Side-chain changes in a minibinder against a DksA/TraR-type zinc finger protein

Target, a DksA/TraR C4-type zinc finger domain-containing protein from Rheinheimera: MSITPQIVAKQRLVAELSELEQQIKAELRSEQHQLGTELLMVLEQHLVSFWPDLTKGRLYWPLQKSMSRLEAVLAALSQLDLNMYGICADCEKNIEPERLLHDPATQRCSRCQSLFK

Starting design, a 75-residue minibinder: MRRFSKQELLELFFELLEETGGDFEEAYEVLLRIVMEQQPGDDPEDIYELVERVVNAAKYQEKRERRRLERRRRR

The predicted pose of the binder on its target:
């Protein structure tokens, strides 16, 4: 359990969180219709942690990918804060280290991931 | 007056969540106010970041518990 790999993972996740926040705002501005404008105004008044829940049932197709990625990044950051980083969301066994190295927001081991496609 | 640890804040947040009838946003607002009042010398940005991490962790734990209950029903 090295401190360095988790510090690097946290740095990558924090950077991606910031990028996603800006990306989602840009996507909503580019929609150029009433619902996108109203949703952007709501999101800007709430913590990013609430955004996946606030957008349930209101997601446009392009925004759905960005919001799903945001949810994975937030979950991984929570796992770090709770000393649970690298635990599969489905089976609660360890996620393969190489998968986490490739994508620090990985939430499922390879077996569980193959069952959800 | 000593500073709150992350674990202490998480425990306090769940108490506030119960007191607010499960309202995450109200519990967040109360927690933020408490920390601001108890740590007035701290940079407000650092307090916002800490409280946000606590709320995010709390939401994760609730989702995890829901997944565990769902697995039990399928067995």
């Amino acid at each position: 359990m090295s401190i360095t790999p988790q510090i690097v993972a946290k740095q990558r996740l924090v950077a991606e969180l910031s990028e996603l926040e800006q990306q989602i705002k840009a996507e909503l501005r580019s929609e150029q219709h009433q619902l996108g404008t109203e949703l952007l105004m709501v999101l800007e008044q709430h913590l990013v942690s609430f955004w996946p829940d606030l957008t349930k049932g209101r997601l446009y197709w392009p925004l759905q990918k960005s919001m799903s990625r945001l949810e994975a990044v937030l979950a991984a950051l929570s796992q770090l804060d709770l000393n649970m980083y690298g635990i599969c969301a489905d089976c609660e066994k360890n996620i393969e280290p190489e998968r986490l190295l490739h994508d620090p927001a990985t939430q499922r081991c390879s077996r569980c991931q193959s069952l959800f496609k | 007056m000593r500073r709150f640890s992350k674990q202490e804040l998480l425990e306090l947040f769940f108490e506030l969540l119960e007191e607010t009838g499960g309202d995450f946003e109200e519990a967040y607002e109360v927690l933020l106010r408490i920390v601001m009042e108890q740590q007035p010398g701290d940079d407000p940005e650092d307090i916002y970041e800490l409280v946000e991490r606590v709320v995010n962790a709390a939401k994760y734990q609730e989702k995890r518990e829901r997944r565990r209950l769902e697995r039990r029903r399928r067995r």

The site on the target combined a stretch from His46 to Asp53, a helical face from Glu71 to Leu82, and loop residues including Met84, Ala89, Asp90 and Glu92. The binder lay against it mainly through helix 3, with additional contacts from helices 1 and 2. All structures and outcomes, whether binding rose, fell or held, were computational predictions, not measurements. Each mutant was compared with the best design so far, called the template.

The first mutant combined N56R and Q61L, both in helix 3. Binder Asn56 had rested against target Ser49 and Leu74 and hydrogen-bonded to Ser78 and the Leu74 backbone, while Gln61 had touched target Leu82. The pair was favored by the calculation and became the template. Arg56 kept the packing and a backbone hydrogen bond to Ser78, gave up the other hydrogen bonds, reached target Leu77 and formed a salt bridge with target Asp81. Binder Arg53 lost its own bridge to that aspartate, and Lys6 drew away from it. Leu61 lay against Leu82. Arginine's long stem and charged tip plausibly suited leucines bordered by an acid, and leucine was a natural partner for Leu82, but the credit could not be divided.

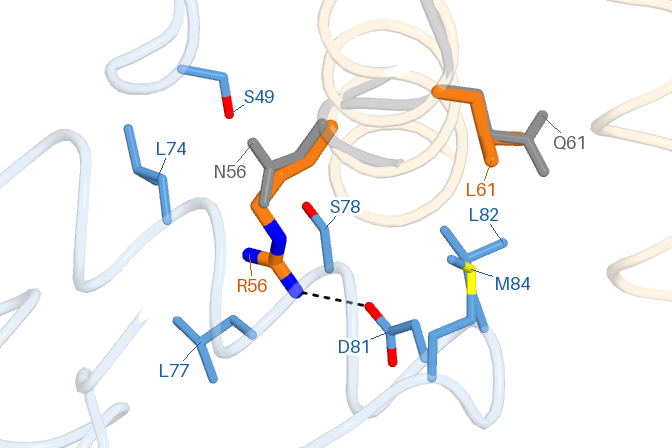
N56R and Q61L near target Ser49, Leu74, Leu77, Ser78, Asp81, Leu82 and Met84, with old side chains in gray, new ones in orange and target residues in blue. Throughout, dashed lines are the polar contacts of just the one model drawn; the text counts only contacts that most of the models share.

Y28M and E52W altered binder residues in helices 2 and 3 that both leaned on target Leu47. This mutant came out behind in the prediction. Met28 and Trp52 still touched Leu47, and the tryptophan also reached target Val48, but binder Val55 lost target Phe50 and Arg56 lost target Ser49. The bulky indole may have displaced neighboring contacts, although the loss of the tyrosine ring could equally have been responsible.

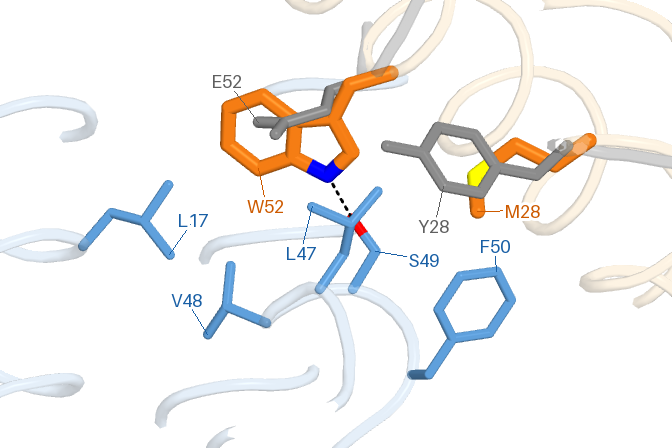
E52W and Y28M with target Leu17, Leu47, Val48, Ser49 and Phe50.

Next came F24I with L61Y. Binder Phe24, in helix 2, had sat against target Phe50, and Leu61 against target Leu82. The combination was predicted to be severely damaging. Ile24 stayed on Phe50, whereas Tyr61 made no lasting contact with the target, and the return of the bridge from binder Arg53 to target Asp81 did not compensate. The lost Leu82 contact made position 61 the likelier culprit, perhaps because the larger ring could not fit there, but neither change was tested alone.

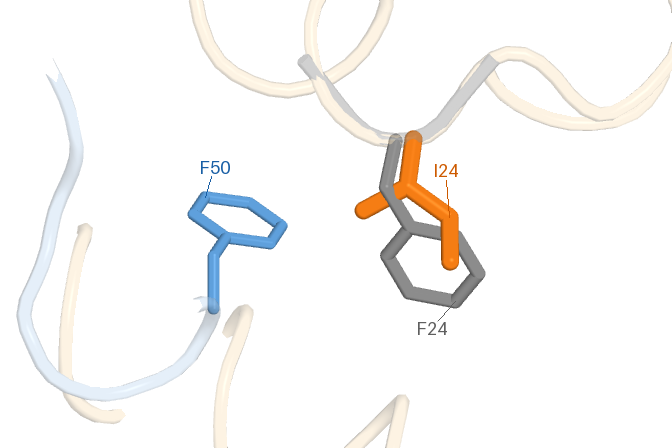
F24I beside target Phe50.

Y60H changed a residue in the middle of the interface. Binder Tyr60 had nestled among target Ala75, Ser78, Gln79, Leu82 and Met84 and hydrogen-bonded to Gln79. The calculation disfavored the histidine. His60 retained most of the packing but lost Met84 and the hydrogen bond. Farther along the helix, binder Arg67 left the backbone of target Ala89 and approached the like charge of target Arg108. The smaller, more polar ring was probably too short to fill the space.

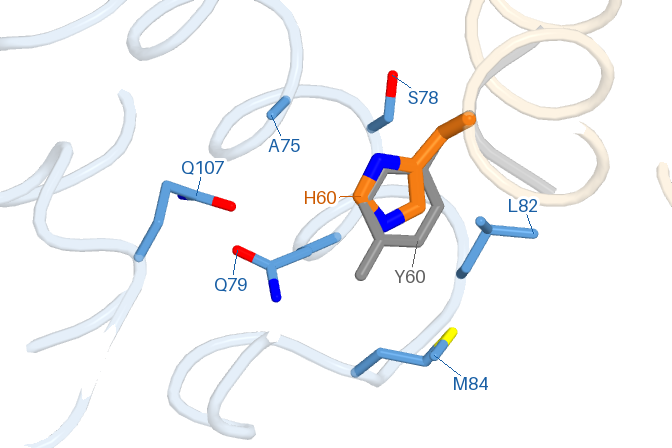
Y60H among target Ala75, Ser78, Gln79, Leu82, Met84 and Gln107.

R56Q replaced the binder arginine that spanned target Ser49, Leu74, Leu77, Ser78 and Asp81. It was predicted to be deleterious. Gln56 kept Ser49 and the backbone hydrogen bond to Ser78, but lost both leucines and the salt bridge. Binder Arg53 again paired with Asp81, without rescuing the mutant. This single change suggested that arginine's reach, its charge or both mattered at position 56.

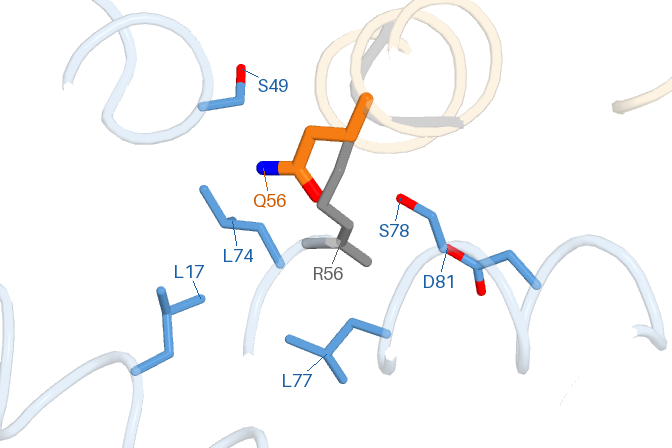
R56Q with target Leu17, Ser49, Leu74, Leu77, Ser78 and Asp81.

F24N put a small amide in place of the binder ring that lay on target Phe50. The change was predicted to be neutral, and the template was kept. Asn24 still touched Phe50, so an aromatic pairing seemed unnecessary here. That strengthened the suspicion that L61Y had caused the earlier large loss.

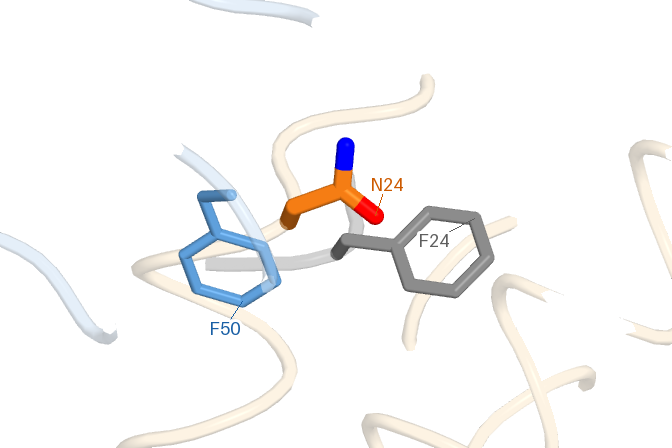
F24N beside target Phe50.

Y60S revisited the binder tyrosine seated between target Ala75, Ser78, Gln79, Leu82 and Met84. This mutant fell far behind in the prediction. Ser60 hydrogen-bonded to Ser78 but made none of the tyrosine's packing contacts. Binder Arg56 lost target Ser49 and its backbone hydrogen bond to Ser78, and Lys63 lost a salt bridge to target Asp53. The order of tyrosine, then histidine, then serine was consistent with a need for a large ring to cover this surface.

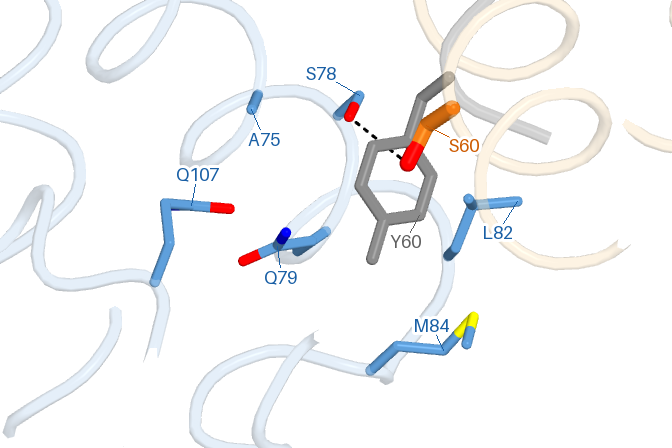
Y60S among target Ala75, Ser78, Gln79, Leu82, Met84 and Gln107.

R68H, toward the far end of helix 3, changed an arginine that had formed a salt bridge with target Glu92. The calculation found little difference, and the change was not retained. His68 hydrogen-bonded to Glu92 instead, while binder Arg71 also lost its bridge to that residue. Binder Arg64 still paired with the glutamate, which may have made the other charges dispensable.

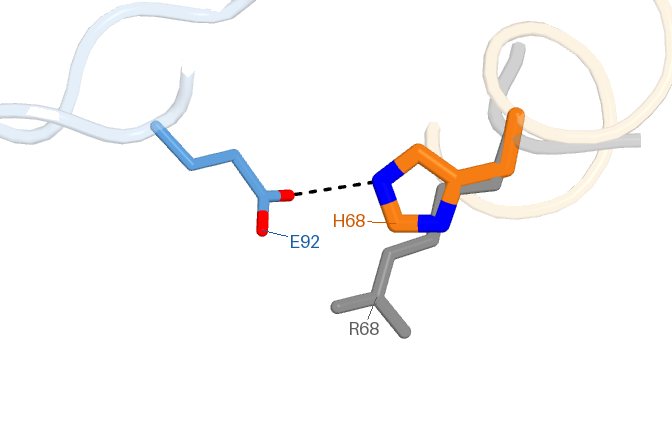
R68H beside target Glu92.

K6F was made in helix 1, where the template's lysine only grazed target Asp81. It was predicted to be advantageous, and this mutant became the template. Phe6 packed against Asp81, and binder Arg53 recovered its salt bridge there. The ring may have supplied a firmer surface than the flexible lysine while relieving a crowd of positive charges around the aspartate. The Arg53 bridge alone was an unlikely explanation, since it had also appeared in disfavored mutants.

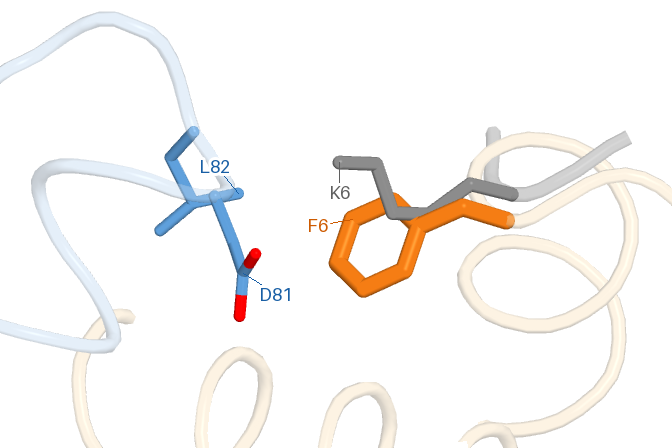
K6F with target Asp81 and Leu82.

R66L exchanged a helix 3 arginine that had no persistent contact with the target. The mutant came out level in the prediction and was set aside. Leu66 did not engage the target either, so its hydrophobic surface apparently had nothing to cover.

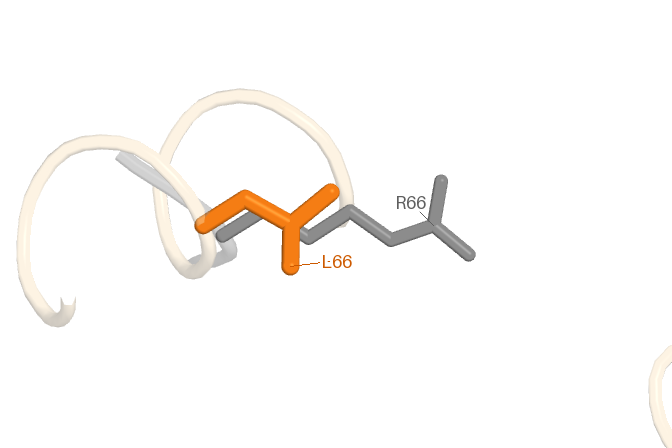
R66L, with no target residue near enough to draw.

F24A was then paired with R73F. Binder Phe24 had touched target Phe50, while Arg73, near the C-terminus, had no stable partner on the target. The pair was predicted to be tolerated, without gain, and was not adopted. Ala24 still met Phe50, and Phe73 stayed clear of the target. Target Ser49 passed from binder Arg56 to Lys59, and the bridge from binder Lys63 to target Asp53 disappeared. Position 24 again seemed to need little bulk.

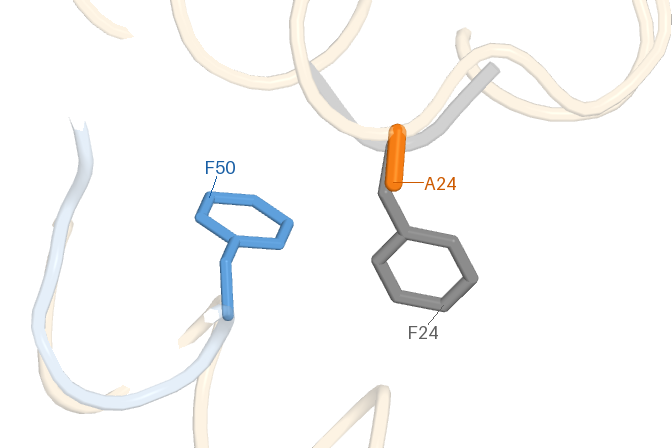
F24A beside target Phe50.

R73F was also tried alone, replacing the same unengaged binder arginine. Predicted binding was essentially unchanged. The phenylalanine found no partner, which suggested that it had not been masking a cost of F24A in the preceding mutant.

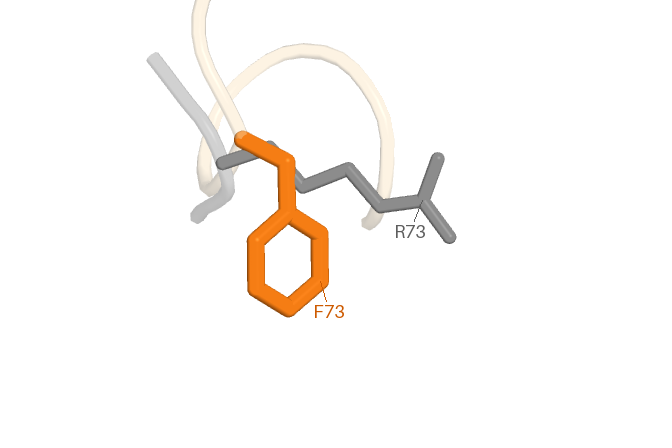
R73F, with no target residue within drawing range.

R53N and R56H changed the binder arginines that bridged to target Asp81. Arg53 had also packed on that residue and sat near the like charge of target Lys10, while Arg56 had contacted target Ser49, Leu74, Leu77 and Ser78. The calculation strongly disfavored this mutant. Asn53 scarcely reached Asp81. His56 gained a hydrogen bond to Ser49 and kept Leu74 and Ser78, but lost Leu77 and its salt bridge. Leaving Asp81 without either positive partner probably outweighed any relief near Lys10, though the share of each change was unresolved.

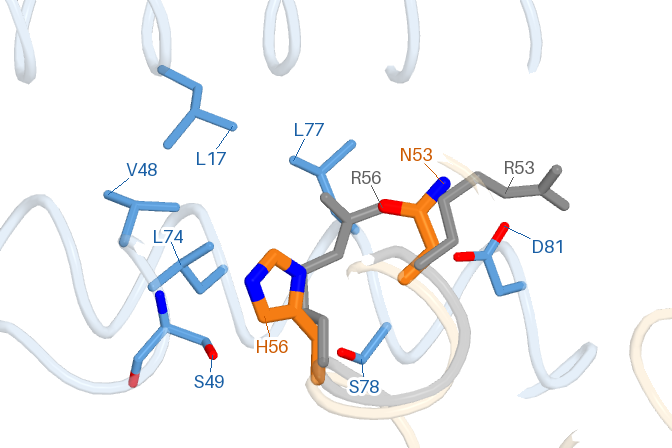
R56H and R53N with target Leu17, Val48, Ser49, Leu74, Leu77, Ser78 and Asp81.

F24A and E29R were combined in helix 2, where Phe24 had lain on target Phe50 and Glu29 had no regular target contact. The mutant was neither ahead nor behind in the prediction. Ala24 remained against Phe50, and Arg29 made no steady contact. The shifts at target Ser49 and Asp53 seen with the earlier alanine mutant recurred, again with no apparent cost.

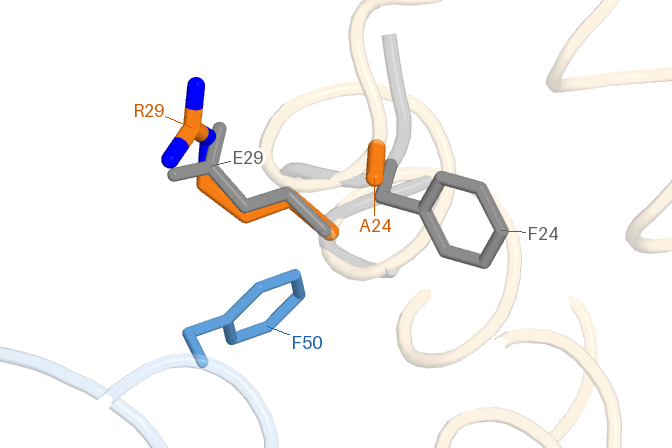
F24A and E29R with target Phe50.

K59L was tested with R73F. Binder Lys59 had packed on target Phe50 and formed a salt bridge with target Asp53, while Arg73 had been free of the target. Together they were predicted to be neutral. Leu59 preserved the packing but could not make the bridge, and Phe73 remained unengaged. Binder Lys63 still paired with Asp53, which perhaps explained why the charge at position 59 could be spared.

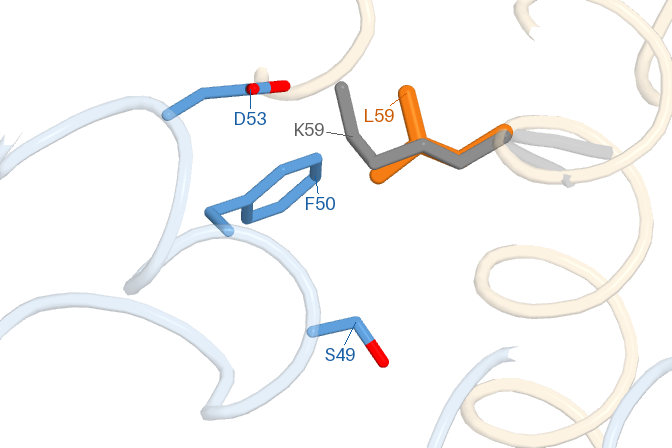
K59L with target Ser49, Phe50 and Asp53.

E29R and R73F together changed binder positions that had both lacked steady target contacts. The calculation showed no clear preference between mutant and template. Neither new side chain engaged the target, so both probably lay outside the working interface.

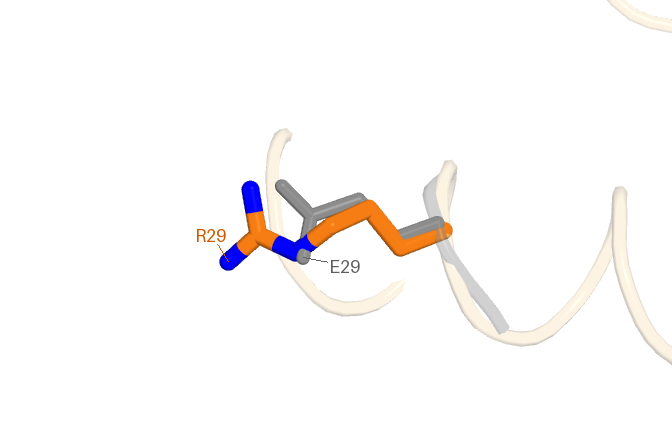
E29R, with no target residue close enough to show.

F24H placed a polar ring where the binder's phenylalanine had met target Phe50. It was predicted to be tolerated, with no advantage. His24 held that contact, while binder Arg56 lost target Ser49 and Lys63 lost target Asp53. Like asparagine and alanine, histidine pointed to a permissive position.

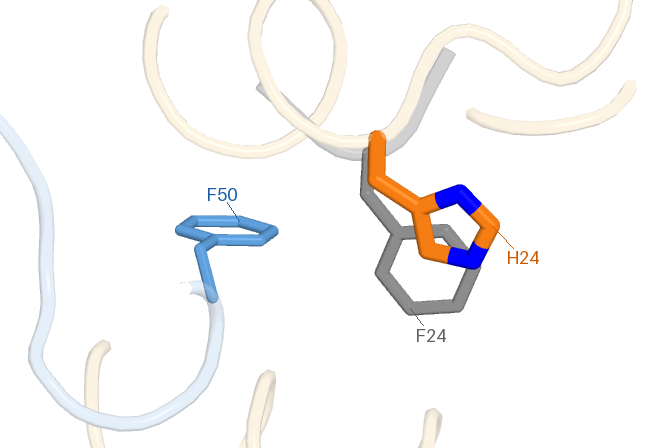
F24H beside target Phe50.

E29R by itself reversed the charge of the helix 2 glutamate that had no lasting target partner. The prediction barely moved, and the template stood. Arg29 formed no steady contact either, in keeping with both double mutants that had contained it.

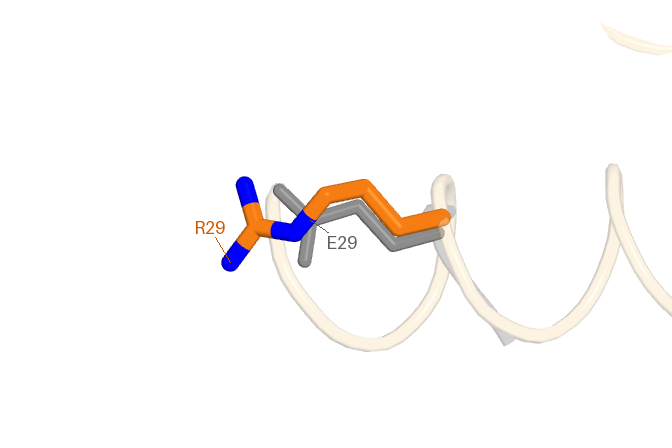
E29R, with no target residue near enough to be drawn.

The best design overall carried K6F, N56R and Q61L. It came out ahead of the starting design in the prediction, and its interface was modelled with confidence.

Final design: MRRFSFQELLELFFELLEETGGDFEEAYEVLLRIVMEQQPGDDPEDIYELVERVVRAAKYLEKRERRRLERRRRR

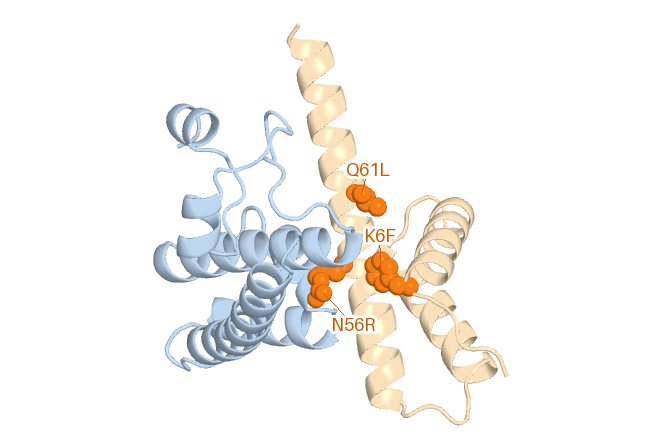
The final complex, with the target in pale blue, the binder in pale orange and the side chains that differ from the start as orange spheres.

The predictions favored a binder whose helix 3 covered the target face from Leu74 to Met84. At binder position 60 they preferred tyrosine, large enough to reach Met84 and hydrogen-bond to Gln79. At position 56 they preferred arginine, lying across Leu74 and Leu77 with its charge on Asp81. That aspartate was best served with Arg53 as another partner and Phe6 packed alongside. Leucine at position 61 suited target Leu82, although it was never isolated as a cause.

The calculations argued against shrinking positions 56 or 60, removing both arginines from Asp81, and the combinations Y28M with E52W and F24I with L61Y. They were largely indifferent to asparagine, alanine or histidine at position 24, to losing the charge at 59 or 68, and to the changes at 29, 66 and 73, where the side chains had no steady hold on the target.